The target was an FAD-binding oxidoreductase from Rudanella. Its site consisted largely of loops, one of them carrying a phenylalanine beside a pair of glycines, with charged side chains on the neighbouring strands and helix.

Target sequence: MLRIGFLGLCLVGSSLAGFGQKATVKRTPKTASSPLTYKGRVITVTSGGGFTGRSTSYSLQDDGRLYGKRSTDAGYALLGKQSAPNTRRVFWSLEDRCKIKTTQFDNPGNMYKAVSWRKGKEEYTVTWGSPKDSVPDSYEKFYSAFMATIPANMRLKK

Starting design, a helical minibinder of 94 residues: SKKKKIIEKLLKKYLKLFSKYFKDKELLDLVKDFVATATKILKTKGDDEALKLLKDKSEDELDDYKEFVKEHPKYNNKEVLKILEDIIKVAKEN

Here is the predicted structure of the unmutated complex.
Amino acid sequence: MLRIGFLGLCLVGSSLAGFGQKATVKRTPKTASSPLTYKGRVITVTSGGGFTGRSTSYSLQDDGRLYGKRSTDAGYALLGKQSAPNTRRVFWSLEDRCKIKTTQFDNPGNMYKAVSWRKGKEEYTVTWGSPKDSVPDSYEKFYSAFMATIPANMRLKK
Amino acid sequence: SKKKKIIEKLLKKYLKLFSKYFKDKELLDLVKDFVATATKILKTKGDDEALKLLKDKSEDELDDYKEFVKEHPKYNNKEVLKILEDIIKVAKEN
């Protein structure tokens, strides 16, 4: 039972760190409908890099609102709202199964995935993609499960 | 498995083909990274998980390449496109 509901998964966050990348999370005061200004918990999954260097992010707030943003977009778009039970499962999976708050893993490679958890100024990020080192398996599973909750018609095109 | 071996051959062909037509070190490094990552998945994951991950990563690679060549038409190559499409086809067919 428990094994099924949580997919046994985890991982990794915003990669705005380091020289040569966007290093700083910009917090701009906005309405409560923006993941940048939202005061509750926010999970963001990102994929990016490659030939274009572009990225796509999906942000789930703990009130269930789901936003998306491509690196080429001016801002976040509200995509829809996840059910309360599924939202709780996603947050529990990243917090308790993946243990993002105590995981240190930042190996982006040229094509990367990232998962982040944020509440206010508190943020944890895990980034992977490099063949040099493997992210804990739970993070690939978390990423896949997170993406599976997004209907195809809500997904941003690259 | 048979699918894993077919994909391994296609990955080698992808790298060889790309290196034949494109001499840009940065672009070749991206392809080498993709091939290394995909090969590690094939060697370390069970068949079903490996094929699912390979399908996802190869779709991302193909989409990224297609967007790139819109801005850089000189890198557009039908054989490169075909190899990526073939990897995806093998990874998603059962």
């Amino acid at each position: 039972m428990l094994r099924i509901g949580f997919l046994g998964l985890c991982l990794v966050g915003s990669s705005l760190a380091g020289f040569g990348q966007k290093a700083t999370v910009k917090r701009t005061p906005k309405t409560a409908s923006s993941p940048l200004t939202y005061k509750g918990r926010v999970i963001t999954v990102t994929s990016g890099g490659g030939f274009t260097g572009r990225s796509t992010s999906y942000s789930l707030q703990d009130d269930g609102r789901l936003y998306g943003k491509r690196s080429t977009d001016a801002g976040y778009a509200l995509l829809g709202k996840q059910s309360a039970p599924n939202t709780r499962r996603v947050f529990w999976s990243l917090e308790d199964r993946c243990k993002i708050k105590t995981t240190q893993f930042d190996n982006p490679g040229n094509m990367y995935k990232a998962v982040s958890w944020r509440k206010g100024k508190e943020e944890y990020t895990v980034t992977w993609g490099s063949p040099k080192d493997s992210v804990p398996d739970s993070y690939e599973k978390f990423y896949s499960a997170f993406m599976a909750t997004i209907p195809a018609n809500m997904r941003l095109k690259k | 498995s048979k699918k894993k071996k077919i994909i391994e051959k296609l990955l080698k062909k992808y790298l060889k083909l790309f290196s034949k037509y494109f001499k840009d070190k940065e672009l070749l490094d991206l392809v080498k990274d993709f091939v290394a990552t995909a090969t590690k998945i094939l060697k370390t994951k069970g068949d079903d998980e490996a094929l699912k991950l390979l399908k996802d990563k190869s779709e991302d690679e193909l989409d990224d390449y297609k967007e790139f060549v819109k801005e850089h038409p000189k890198y557009n190559n039908k054989e490169v496109l075909k190899i990526l499409e073939d990897i995806i086809k093998v990874a998603k067919e059962n």

Every structure and every effect on binding described here was predicted by computer, and none was measured.

In the starting model, the binder's Phe18, Leu27, Leu30, Val31, Glu61, Tyr65 and Phe68 formed a pocket around target Phe51, while binder Asp64 hydrogen-bonded to the loop carrying it. The binder's second helix also reached target Asn110, Pro131 and Ser134.

The first variant combined Glu49Asp and Phe68Lys, both in the binder's third helix, and ranked worse than the starting design. Glu49 had made no lasting contact with the target, whereas Phe68 had rested against target Phe51. The variant could not be placed reliably, so its contacts were unknown, but a charged lysine was probably a poor substitute for an aromatic wall of the pocket. The starting design remained the incumbent, the best design so far.

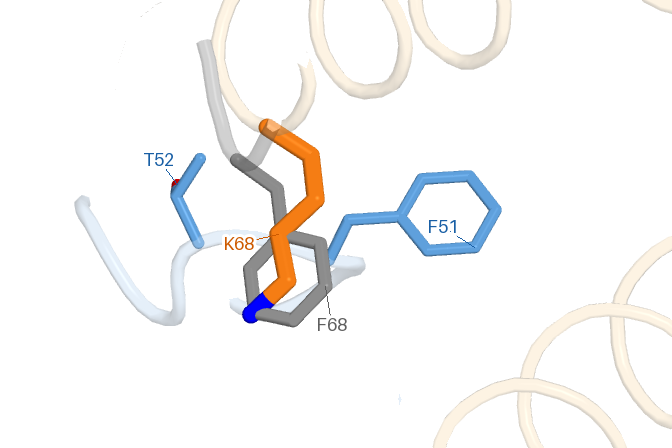
Binder replacement Phe68Lys beside target Phe51 and Thr52, with the old side chain in gray, the new one in orange and target residues in blue. Only one of the repeated predictions is pictured each time, with dashes for its possible hydrogen bonds; only those that persist from model to model count as bonds in the text.

Leu28Thr and Lys57Asp together came out ahead in the prediction. Position 28, in the second helix, had no stable target partner before or after. In the third helix, Lys57 had held its positive charge close to target Lys113, and Asp57 turned that repulsion into a salt bridge. This was the likelier source of the gain, although neither replacement was tested alone. Elsewhere, binder Lys40 gained a hydrogen bond to the backbone of target Asp133, and binder Leu27 eased away from target Phe51. Both replacements were carried forward.

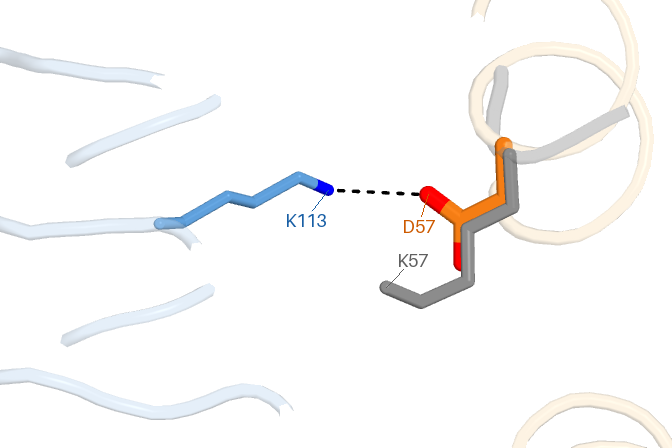
Binder replacement Lys57Asp with target Lys113.

Glu49Asp on its own ranked about level with the incumbent and was not kept. Glu49 had lain near the like charge of target Glu140, and the shorter aspartate withdrew from it to no evident benefit. This pointed to Phe68Lys as the harmful half of the first variant.

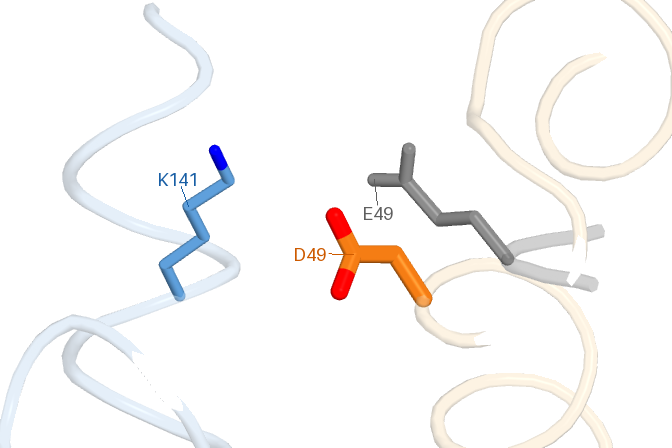
Binder replacement Glu49Asp with target Lys141.

A variant carrying Glu67Asp and Phe68Gly was predicted to bind far worse. In the incumbent's third helix, Glu67 formed a salt bridge with target Arg54 and leaned on target Lys158, while Phe68 covered target Phe51. No dependable arrangement of the new complex emerged. Glycine removed the aromatic ring and tends to destabilize helices, which could explain the loss, though the shortened acid may have contributed. Both replacements were dropped.

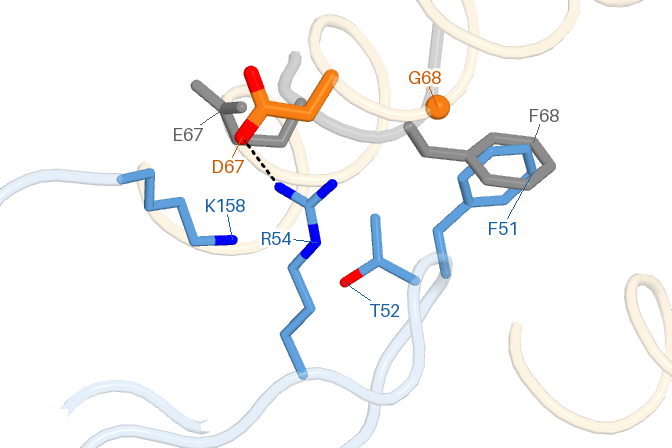
Binder replacements Glu67Asp and Phe68Gly with target Phe51, Thr52, Arg54 and Lys158.

Leu30Ile, in the second helix, ranked better and joined the incumbent. Isoleucine touched the same target residues as leucine had: Gly50, Phe51 and Asn110. The differences appeared a turn along the helix, where binder Asp33 gained a hydrogen bond to the backbone of target Asn110 and a contact with target Pro131, and binder Phe34 settled against target Met111. Moving the side chain's branch closer to the backbone may have let the helix sit more snugly against these loops.

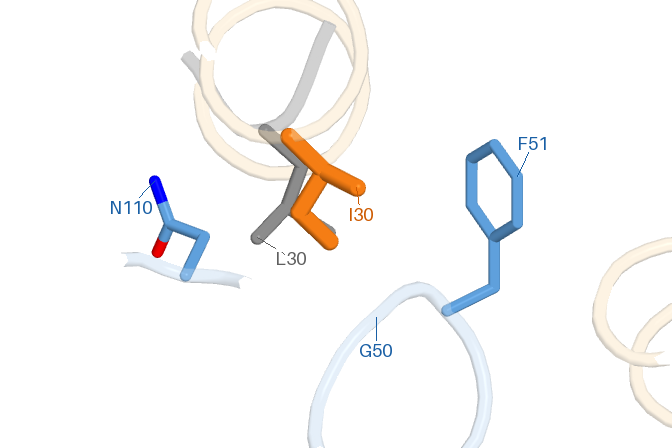
Binder replacement Leu30Ile with target Gly50, Phe51 and Asn110.

With Phe34Trp and Glu71Asn, the design came out far behind in the prediction, and the incumbent stood. Phe34 had lain against target Met111, and Glu71, in the third helix, had formed a salt bridge with target Arg54. The variant's position on the target was too uncertain to give new contacts. Tryptophan may have been too bulky for the space, and neutral asparagine could not keep the salt bridge, but the two effects could not be separated.

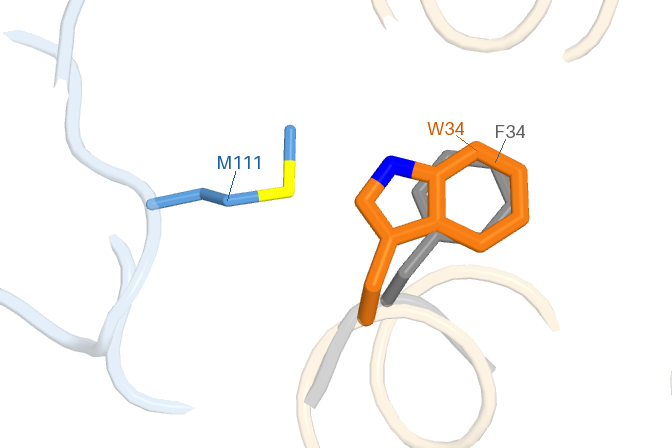
Binder replacement Phe34Trp with target Met111, the variant superimposed on the earlier design's pose.

Pairing Lys40Pro with Glu61Arg gave a variant that ranked far worse. Lys40, in the second helix, had hydrogen-bonded to target Ser134 and to the backbone of target Pro131 and Asp133, whereas proline held no lasting contact. Glu61, in the third helix, had lain against target Phe51 and Met111, but the binder shifted and Arg61 ended up against the like-charged target Arg89. Binder Val31 and Asp33 lost contacts too. Lost hydrogen bonds, a helix strained by proline and the reversed charge were all plausible causes, and neither replacement was kept.

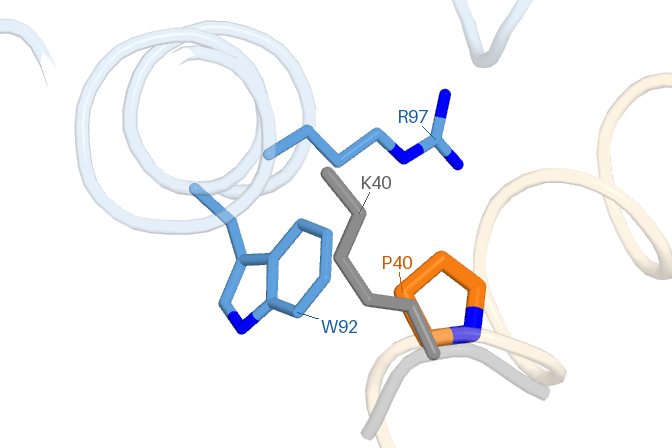
Binder replacement Lys40Pro with target Trp92 and Arg97, the old binder superimposed on the new pose.

The single replacement Glu61Gln was predicted to bind better and was carried forward. Glutamine lay against target Phe51 and Met111 just as glutamate had, so the contacts did not explain the gain. One possibility was that a neutral amide cost less than a charged carboxylate to shield from water beside these nonpolar side chains.

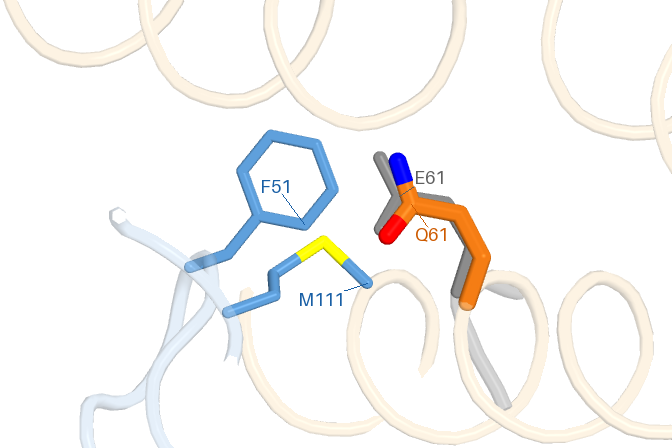
Binder replacement Glu61Gln with target Phe51 and Met111.

Next came Leu27Tyr with Lys45Phe, which ranked better and became the incumbent. In the second helix, Leu27 had only grazed target Phe51, and tyrosine made fuller contact. Lys45, in the loop between the second and third helices, had formed salt bridges with target Asp137 and Glu140. Phenylalanine instead lay across those residues and target Lys141, presumably using the nonpolar stems that even charged side chains offer. Binder Leu53 also reached target Ser144, while binder Gln61 left target Phe51. This variant alone could not show which replacement mattered.

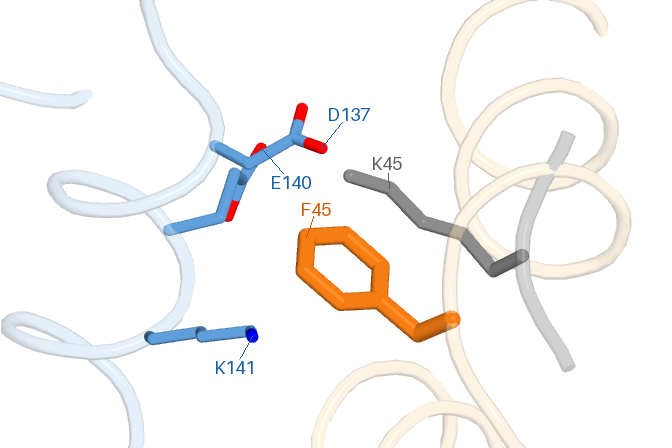
Binder replacement Lys45Phe with target Asp137, Glu140 and Lys141.

Leu53Ile and Lys70Glu, both in the third helix, came out ahead in the prediction and were retained. Leu53 had rested on target Glu140 and Ser144, whereas isoleucine only brushed them and target Lys113. Position 70 had no regular target partner in either form, so the direct contacts offered little explanation. Among other shifts, binder Glu67 gained a salt bridge with target Arg70, and target Arg155 lost both a repulsion from binder Lys55 and a salt bridge with binder Asp56. A more negative helix may have suited this arginine-rich edge of the site.

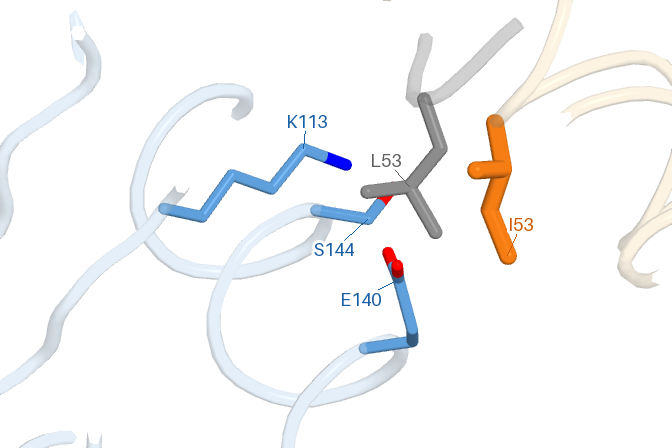
Binder replacement Leu53Ile with target Lys113, Glu140 and Ser144.

Introducing Ile30Tyr and Ala36Phe into the second helix produced a design predicted to bind worse. Tyr30 still met target Gly50 and Phe51 but exchanged target Met111 for Asn110, and Phe36 sat on target Pro131 as alanine had. Binder Lys40 lost its hydrogen bond to target Ser134, although binder Asp56 regained its salt bridge with target Arg155. Either ring might have crowded a closely fitting surface, and both were discarded.

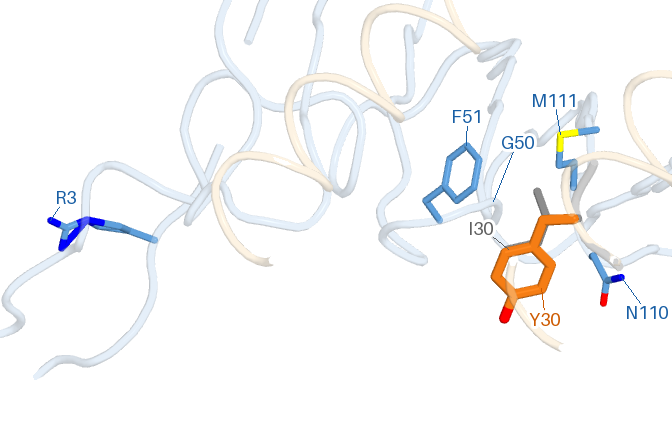
Binder replacement Ile30Tyr with target Gly50, Phe51, Asn110 and Met111.

The reversion Tyr27Leu left the ranking essentially unchanged, so Tyr27 stayed. Leucine again made only glancing contact with target Phe51, while binder Ile30 picked up target Asn110. Since the tyrosine's fuller contact was dispensable here, Lys45Phe had probably supplied the gain when the two were introduced together.

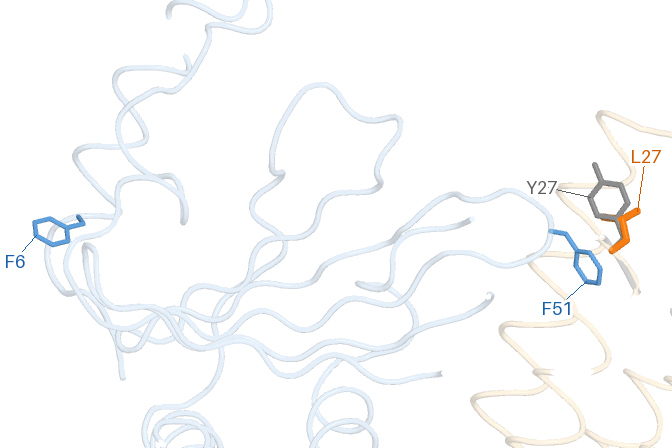
Binder replacement Tyr27Leu with target Phe6 and Phe51.

Thr37Met with Glu67Asp was predicted to bind about as well as the incumbent and was not adopted. In the second helix, methionine rested on target Gly129 and Pro131, which threonine had scarcely reached. Asp67 kept the salt bridge with target Arg54 but gave up the one with target Arg70, along with the contacts to target Thr52 and Lys158. A gain may have offset a loss, or neither change mattered much.

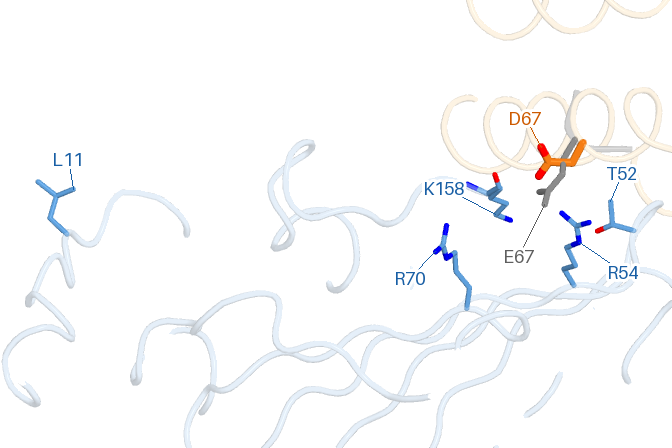
Binder replacement Glu67Asp with target Thr52, Arg54, Arg70 and Lys158.

Ile30Val came out even in the prediction, and the incumbent kept its isoleucine. The smaller valine preserved the contacts with target Gly50, Phe51 and Met111. Both residues branch at the beta carbon, unlike leucine and tyrosine, which suggested that shape near the backbone counted for more than size at this position.

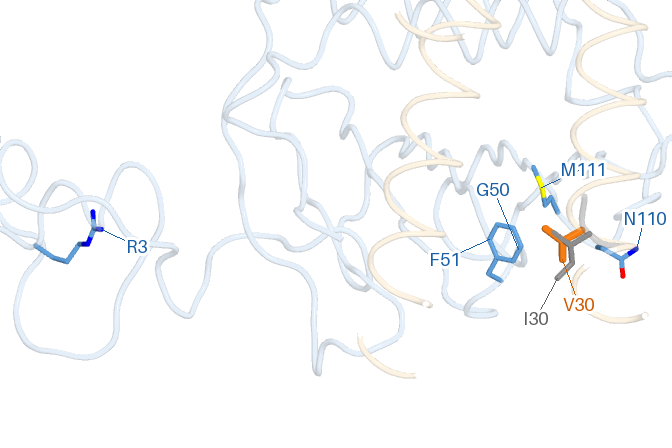
Binder replacement Ile30Val with target Gly50, Phe51, Asn110 and Met111.

Glu49Asp, applied to the current incumbent, ranked about the same and was set aside. Glu49 by now lay against target Lys141, and aspartate converted that contact into a salt bridge, while binder Asp56 paired with target Arg155. Such pairs at the rim of an interface compete with water, which may be why they added nothing evident.

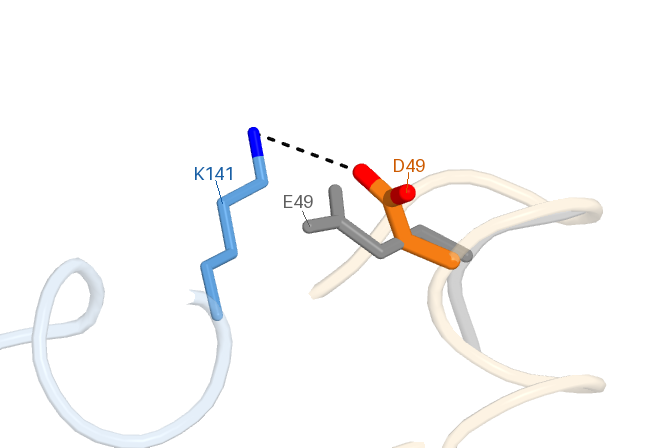
Binder replacement Glu49Asp beside target Lys141.

Combining Glu49Asp with Phe68Trp made no appreciable difference to predicted binding, and neither was kept. Asp49 again paired with target Lys141, and tryptophan took over phenylalanine's contact with target Phe51. Set against the variants with lysine or glycine at position 68, this suggested that the pocket needed a substantial nonpolar wall and could accept either ring.

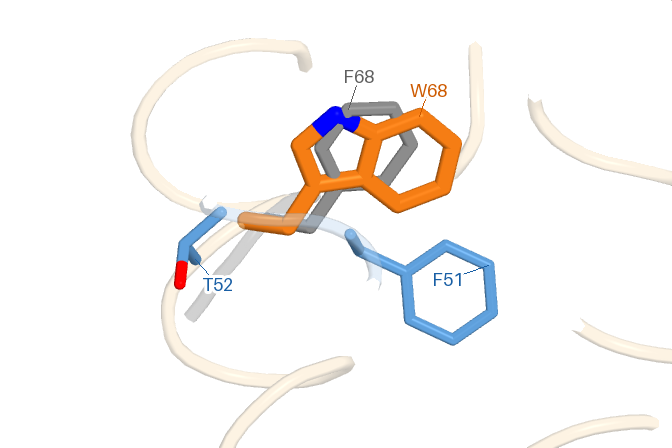
Binder replacement Phe68Trp with target Phe51 and Thr52.

A variant with Thr37Gln and Glu67Asp ranked on a par with the incumbent, which stayed in place. Where threonine had hardly touched the target, glutamine hydrogen-bonded to the backbone of target Met111 and Gly129. Asp67 again retained only the salt bridge with target Arg54. The new bonds may have compensated for the acid's shorter reach, but no variant isolated either effect.

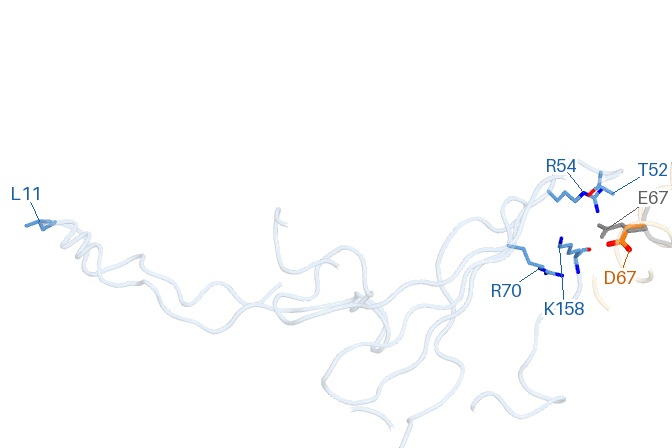
Binder replacement Glu67Asp beside target Thr52, Arg54, Arg70 and Lys158.

The best design overall carried Leu27Tyr, Leu28Thr, Leu30Ile, Lys45Phe, Leu53Ile, Lys57Asp, Glu61Gln and Lys70Glu. It was predicted to bind far better than the starting design, and its interface was modelled with confidence.

Final sequence: SKKKKIIEKLLKKYLKLFSKYFKDKEYTDIVKDFVATATKILKTFGDDEALKILKDDSEDQLDDYKEFVEEHPKYNNKEVLKILEDIIKVAKEN

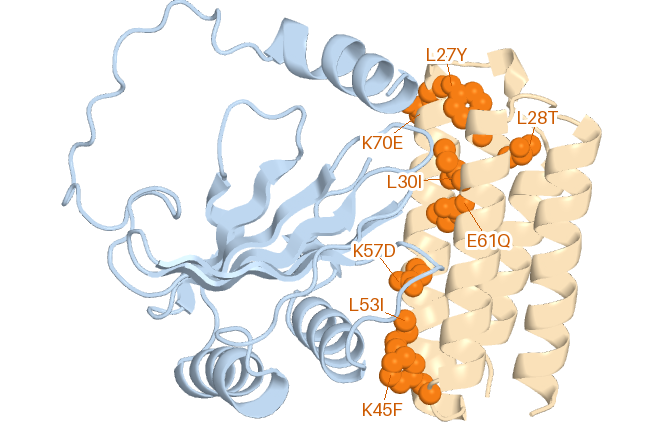
The whole final complex, with the target in pale blue, the binder in pale orange and side chains that differ from the start as orange spheres.

The predictions favored a binder that enclosed target Phe51 in a largely nonpolar pocket, here built from binder Phe18, Tyr27, Ile30, Val31, Tyr65 and Phe68. Position 30 did best with isoleucine or valine, position 68 accepted phenylalanine or tryptophan, and position 27 took leucine or tyrosine. Nearby, neutral glutamine was preferred to glutamate at position 61, and binder Phe34 covered target Met111. Polar side chains held the target's loops: binder Asp64 bonded to target Phe51 and Thr52, binder Asp33 to target Asn110, and binder Lys40 to target Pro131, Asp133 and Ser134.

Around that core, the favored designs set binder Asp57 opposite target Lys113, binder Glu67 opposite target Arg54 and Arg70, and binder Phe45 across the target helix bearing Asp137, though the evidence for these came from paired replacements. Ile53 and Glu70 likewise helped as a pair, while a salt bridge from position 49 brought no predicted benefit. With the same caution about pairs, the predictions argued against lysine or glycine at binder position 68, proline at 40 with arginine at 61, tryptophan at 34 with loss of the acid at 71, and large rings at 30 and 36 together.